# Side-chain choices in a minibinder for a LysR family regulator

The target, an Enterobacterales LysR family transcriptional regulator (possibly one domain of it): MISGFKKIDAFVAVVESGSFEGASIRLNVTASAVSLRVRSLEIELGFKLITRKRPCELTAAGASIYRHALQLQEIKTNMQKALAPFLVTPDKGA

The starting 65-residue minibinder: SRRRRRVASLIRANERFKRQAIDSFRRAAASLSGEERRRLGRFVRRELDAQDAAVARLIRDVLAQ

Here is the predicted structure of the unmutated complex.
């Protein structure tokens, strides 16, 4: 229902779980899908969020975005709670 | 009416979400270059437009009940 900034969610999940594999479990998608979402976000933003050296190393820009992406996730959760009474599940799949 | 109250609630929730999301990304943008800020801004606008479309669908569904 809510688009929810899915690429940001993938980025946060990688940082918090420490790996693309851990993020894939948390998000219930493949590690390849997580990697593509993060890379797509980096391409769209025009800068790297995660270094290529070791998992979970943030760039300076990545650290700044991560700090505020946590607030976004809380905001999304509150929005989902506000919408829940209106989601009578007529679509069952969207 | 009940329908009107539900629609107003959806509009308020979406306005709150958008305001809070913009504020969060504005803070993130404070440490970015001008070009990086513009690109982040375009990303955020695209995501908020998708959010508006989703809420508009919910409003249509409520009004059709």
């Amino acid at each position: 229902m809510i688009s929810g900034f899915k690429k940001i969610d993938a980025f946060v999940a990688v940082v918090e779980s420490g790996s693309f594999e851990g993020a894939s479990i948390r998000l219930n998608v493949t590690a390849s899908a997580v990697s593509l979402r993060v890379r797509s976000l980096e391409i769209e933003l025009g800068f790297k969020l995660i270094t290529r050296k070791r998992p979970c190393e943030l760039t300076a820009a990545g650290a700044s975005i991560y700090r505020h992406a946590l607030q976004l996730q809380e905001i999304k959760t509150n929005m989902q709670k506000a919408l829940a009474p209106f989601l009578v599940t007529p679509d069952k799949g969207a | 009416s009940r329908r009107r109250r539900r629609v107003a609630s959806l509009i308020r929730a979406n306005e709150r979400f958008k305001r809070q999301a913009i504020d969060s990304f504005r803070r993130a943008a404070a440490s970015l270059s001008g070009e990086e800020r513009r690109r982040l801004g375009r990303f955020v606008r695209r995501e908020l437009d998708a959010q508006d479309a989703a809420v508009a669908r919910l409003i249509r569904d409520v009004l059709a009940q």

The binder lays two helices, joined by a loop, across a largely hydrophobic site. Helix 1 follows target H68, L72, I75, M79 and F86, and the loop sits by target A61 and S64. Helix 2 covers target L41, E44, L45 and F47, along with F5 and I8 near the target's N-terminus. All structures and binding changes here come from prediction, not experiment.

Each candidate is compared with the parent, meaning the best design so far. Mutations always refer to the binder.

## The middle of the interface

F25→M/R46→Y is predicted to leave binding about the same. Binder F25 gives up its packing against target L72, and binder R46 its salt bridge to target E44, with neither replacement finding a steady partner. Binder N14 does pick up target M79, but the contacts don't clearly explain why the losses cost so little. The parent stays.

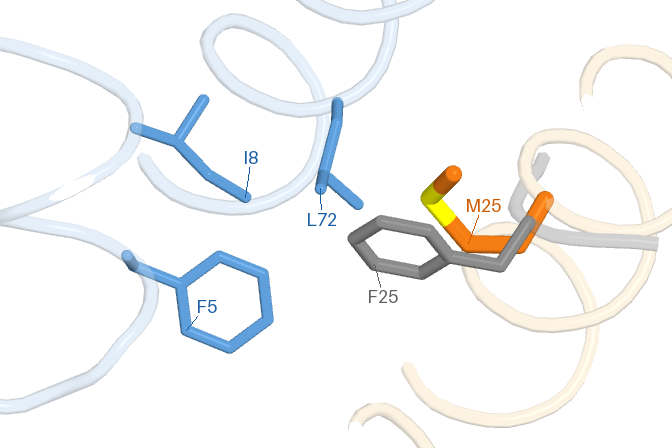
F25→M beside target F5, I8 and L72, with the old side chain gray, the new one orange and target residues blue. Here and below, any dashes link polar atoms that lie close in one sampled model; only those that persist from model to model count as bonds in the text.

F17→M is predicted to weaken binding. In the parent, the ring rests against target F5, I75 and M79, whereas the methionine candidate cannot be placed reliably. Methionine is still hydrophobic, so the missing ingredient may be a broad, rigid ring.

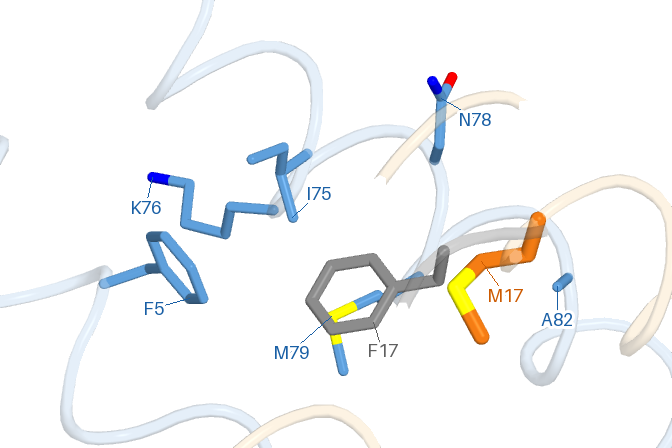
F17→M among target residues including F5, I75, K76 and M79.

F17→I is computed to be unfavorable too, and yields no dependable bound structure. A shorter, branched side chain probably cannot span the patch the ring covers.

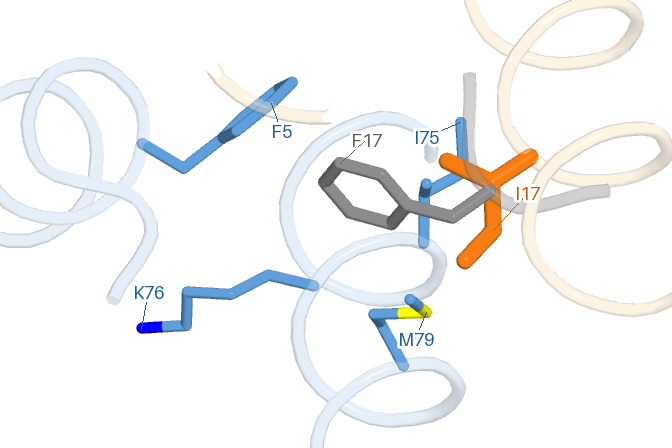
F17→I with target F5, I75, K76 and M79.

The candidate F17→N/A28→T/S31→L/L58→F is predicted to bind worse. Besides removing the ring, it alters the residues that meet target H68 (binder A28), S64 (binder S31), and L83 and L87 (binder L58). Its placement is uncertain. A small polar residue at 17 is a plausible culprit, but the four effects cannot be separated.

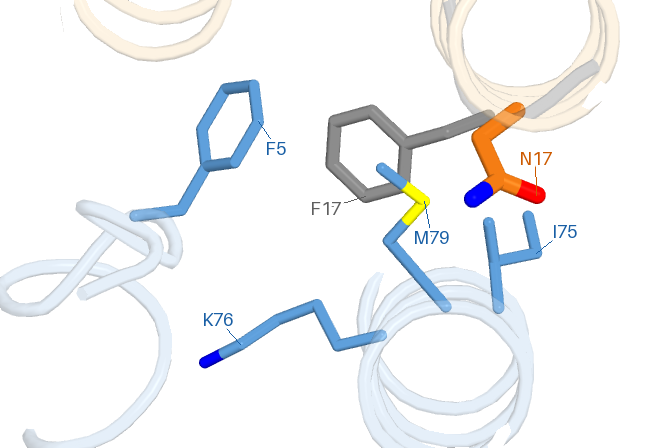
F17→N, laid onto the parent's pose, with target F5, I75, K76 and M79.

## Helix 2 and the connecting loop

V55→E is predicted to be harmful. The valine only grazes target M79, yet with glutamate no convincing complex emerges. A charge may be costly so near the hydrophobic interface, or may disturb packing between the binder's own helices.

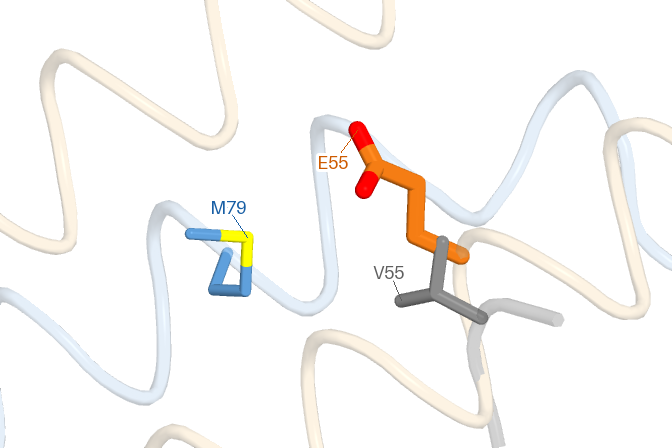
V55→E next to target M79.

With G41→A/Q51→P, predicted binding weakens. Binder G41 has no lasting target contact and Q51 only brushes target I2 and M79, so lost contacts hardly explain why the binding mode becomes unclear. Suspicion falls on proline, which lacks the backbone NH that a helix uses for hydrogen bonding.

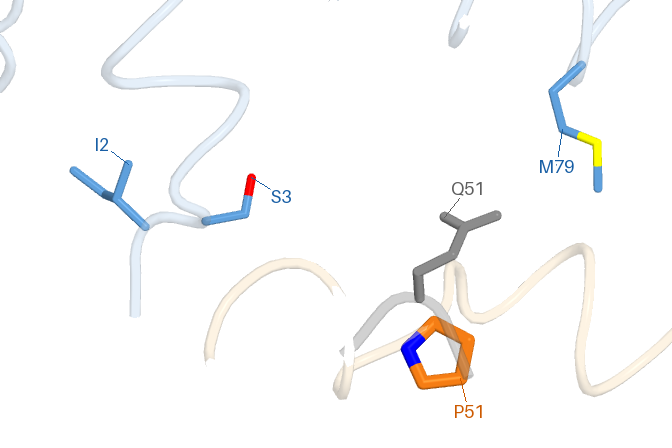
Q51→P, from the double mutant, near target I2, S3 and M79.

Q51→P alone is also computed to be unfavorable, again without a well-defined complex. Proline is thus enough to do harm, probably by distorting helix 2. The effect of G41→A remains unknown.

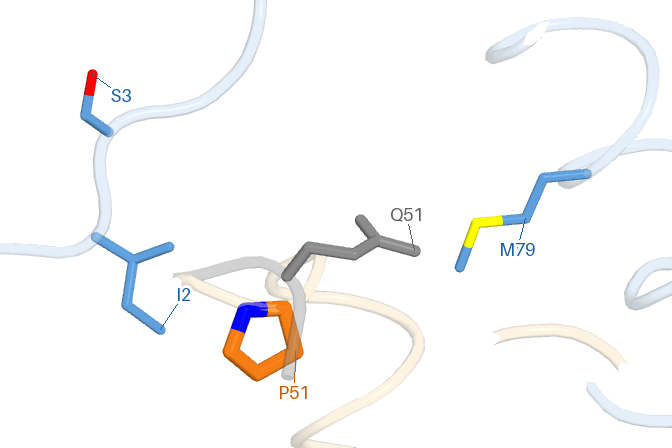
Q51→P as a single mutation, near target I2, S3 and M79.

S31→Q is predicted to weaken binding. The parent's loop serine hydrogen-bonds to target S64, while the candidate's position is too uncertain to assign contacts. The turn may simply suit a small residue, which would also fit the earlier candidate carrying leucine here.

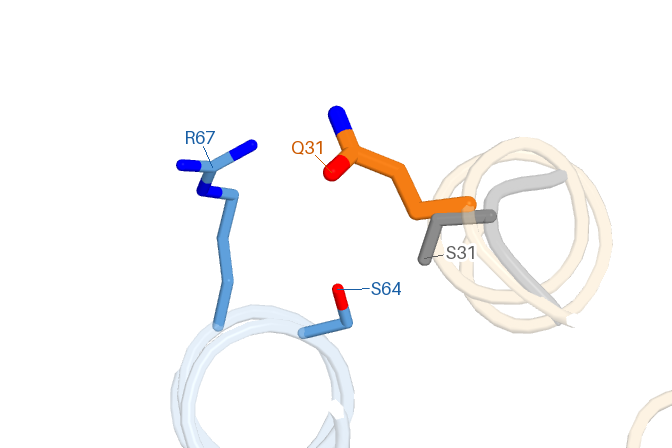
S31→Q with target S64 and R67.

## Between target F5 and L72

A21→V is predicted to strengthen binding greatly. Alanine hardly reaches target L72 and I75, but valine presses against target F5. Elsewhere, binder N14 gains target M79, and binder R39 hydrogen-bonds to the backbone of target E44. The two added methyl groups likely fill a hydrophobic gap, and this candidate becomes the parent.

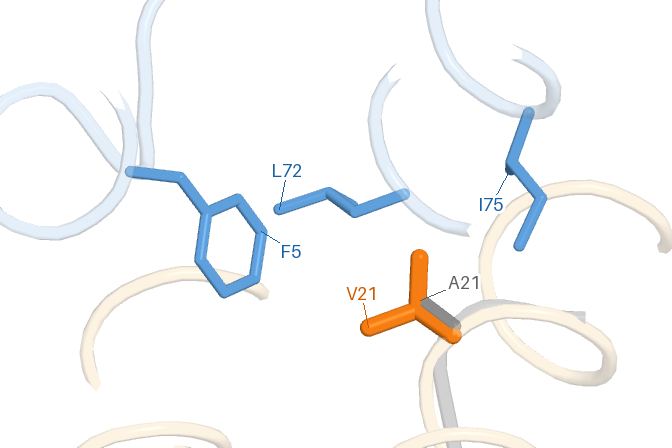
A21→V among target F5, L72 and I75.

V21→A/S24→Q/R39→S/Q51→F is predicted to bind worse than that parent. There are new contacts: binder Q24 reaches target Q71 and L72, and F51 lies against target I2, M79 and L83. However, position 21 lets go of target F5, position 39 loses its hydrogen bonds to the backbone of target E44 and L45, and binder R46 loses its salt bridge. Undoing the valine probably matters, though it is not isolated here. The parent keeps V21.

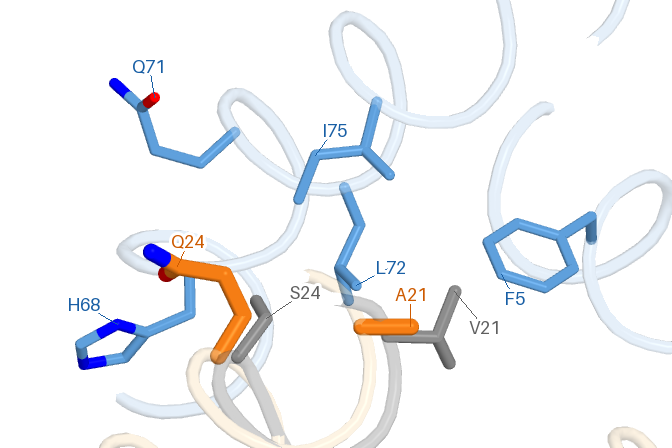
S24→Q and V21→A with target F5, H68, Q71, L72 and I75.

## The patch from target M79 to L87

L58→K is computed to be unfavorable. The leucine leans on target F86 in this parent, whereas lysine meets L87 instead, and binder L32 loses target A61. These nonpolar neighbors presumably offer little compensation for lysine's charge.

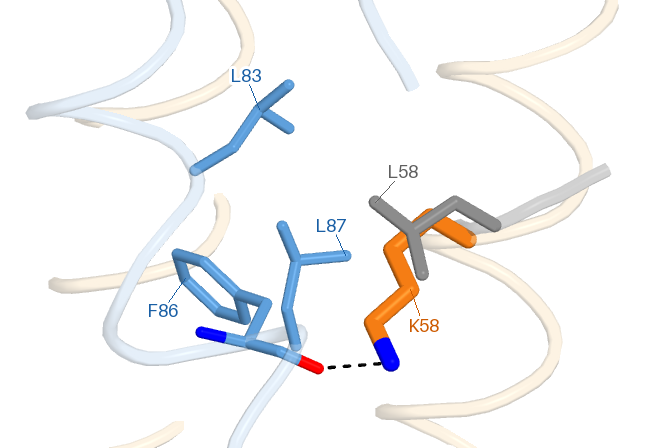
L58→K beside target L83, F86 and L87.

For R6→H, the prediction is weaker binding. Both side chains touch target F86, and the only contact lost is between binder N14 and target M79. That leaves the outcome largely unexplained.

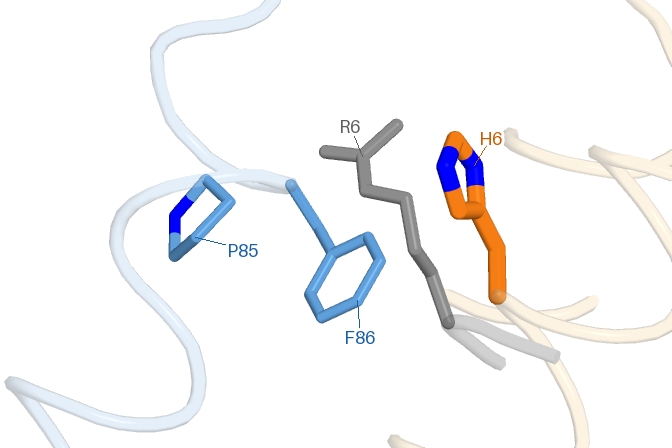
R6→H with target P85 and F86.

A13→I is predicted to be helpful. Where alanine touches only target M79, isoleucine also covers A82 and L83. Binder V21 gains target L72 and binder L58 gains L83, although binder N14 and L32 lose target M79 and A61, respectively. A larger nonpolar side chain again seems to fill spare room, and I13 is carried forward.

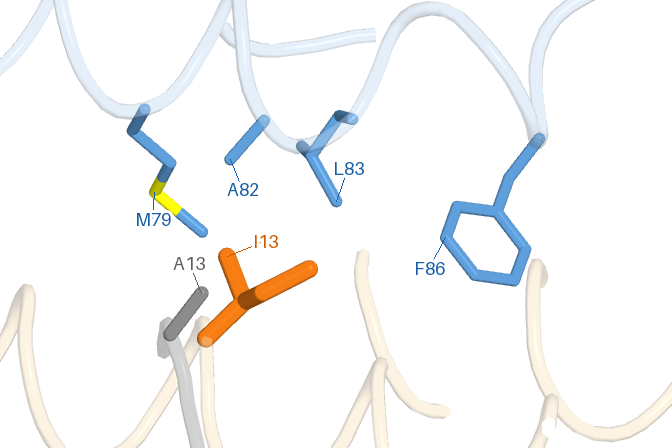
A13→I against target M79, A82, L83 and F86.

## The rim and target H68

A50→K is predicted to be harmless but no real help. Neither residue holds a target contact, so the lysine probably points into solvent. Binder L32 trades target F47 for A61, and binder L58 picks up target M1. The parent retains alanine.

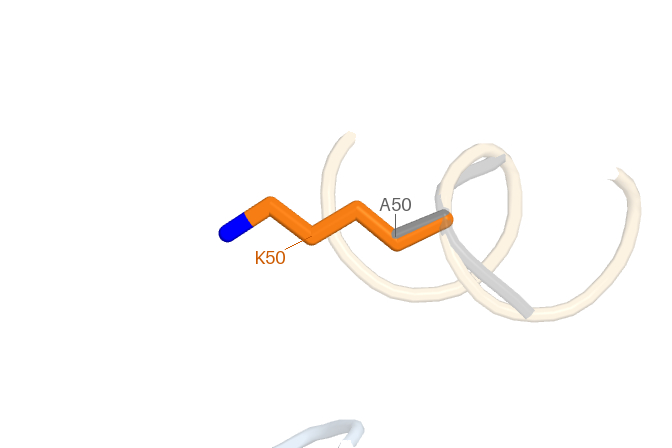
A50→K, with no target residue near enough to draw.

S24→T/D61→R is computed to be favorable. The serine's hydrogen bonds to target H68 and Q71 give way to threonine packing against H68, while R61 skims target F86, where aspartate had no steady contact. Binder L58 shifts from target L83 to I2, and binder R27 loses target H68. The gain could come from threonine's methyl group, the charge reversal or both. The pair joins the parent.

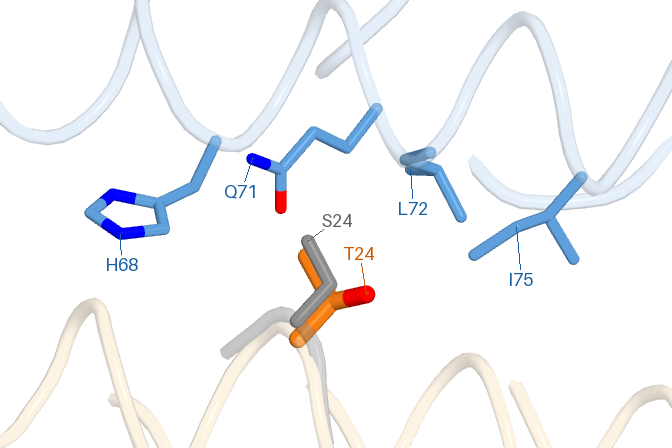
S24→T with target H68, Q71, L72 and I75.

## Around the target's N-terminus

F17→Y/F43→Y/Q51→S/A54→D is predicted to bind better. Y17 keeps this parent's contacts with target I75, K76 and M79 and adds I2, consistent with a preference for a ring there. Y43 retains target F5, I8, L41, E44 and L45, and S51 only brushes target M79. D54 stays against target I2 and adds hydrogen bonds to the backbone and side chain of S3, a natural role for a carboxylate.

Meanwhile, the backbone of binder A28 replaces S31 as the hydrogen-bond partner of target S64, so that serine's bond appears dispensable. No mutation can be credited individually, and all four are kept.

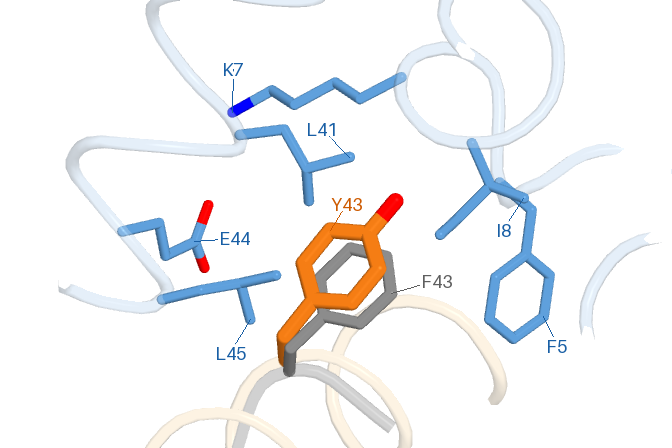
F43→Y among target F5, K7, I8, L41, E44 and L45.

## What the site asks of a binder

That candidate is the best overall, with a confidently modelled interface and far better predicted binding than the start. It carries A13→I/F17→Y/A21→V/S24→T/F43→Y/Q51→S/A54→D/D61→R.

Its sequence: SRRRRRVASLIRINERYKRQVIDTFRRAAASLSGEERRRLGRYVRRELDASDADVARLIRRVLAQ

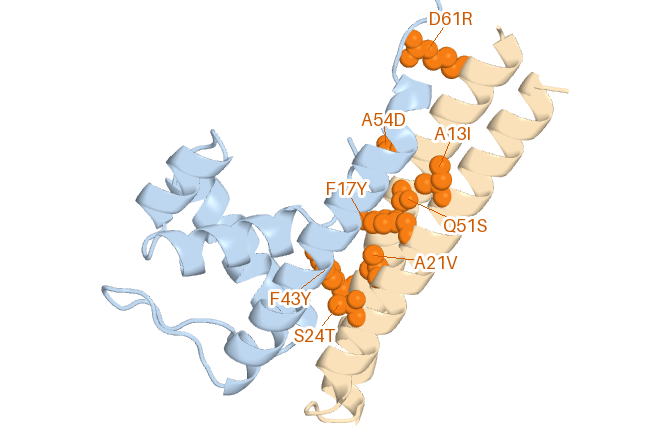
The whole final complex, with the target pale blue, the binder pale orange and side chains that differ from the start as orange spheres.

The predictions favor a well-filled hydrophobic face on helix 1. The clearest evidence supports valine at binder position 21, against target F5 and L72, and isoleucine at 13, against target M79, A82 and L83. They also favor an aromatic ring at 17, over target I75 and M79. On helix 2, an aromatic at 43 covers the target's F5, I8 and L45 patch, though nothing nonaromatic is tested there, and leucine at 58 meets target L83 and L87.

Around that core, the favored design places aspartate at 54 by target S3, threonine at 24 by target H68 and arginine at 61, each supported only in combination. The predictions prefer arginine to histidine at 6 and serine to glutamine at 31. They argue against removing the ring at 17, putting proline into helix 2 at 51, or replacing the nonpolar residues at 55 and 58 with glutamate and lysine, respectively.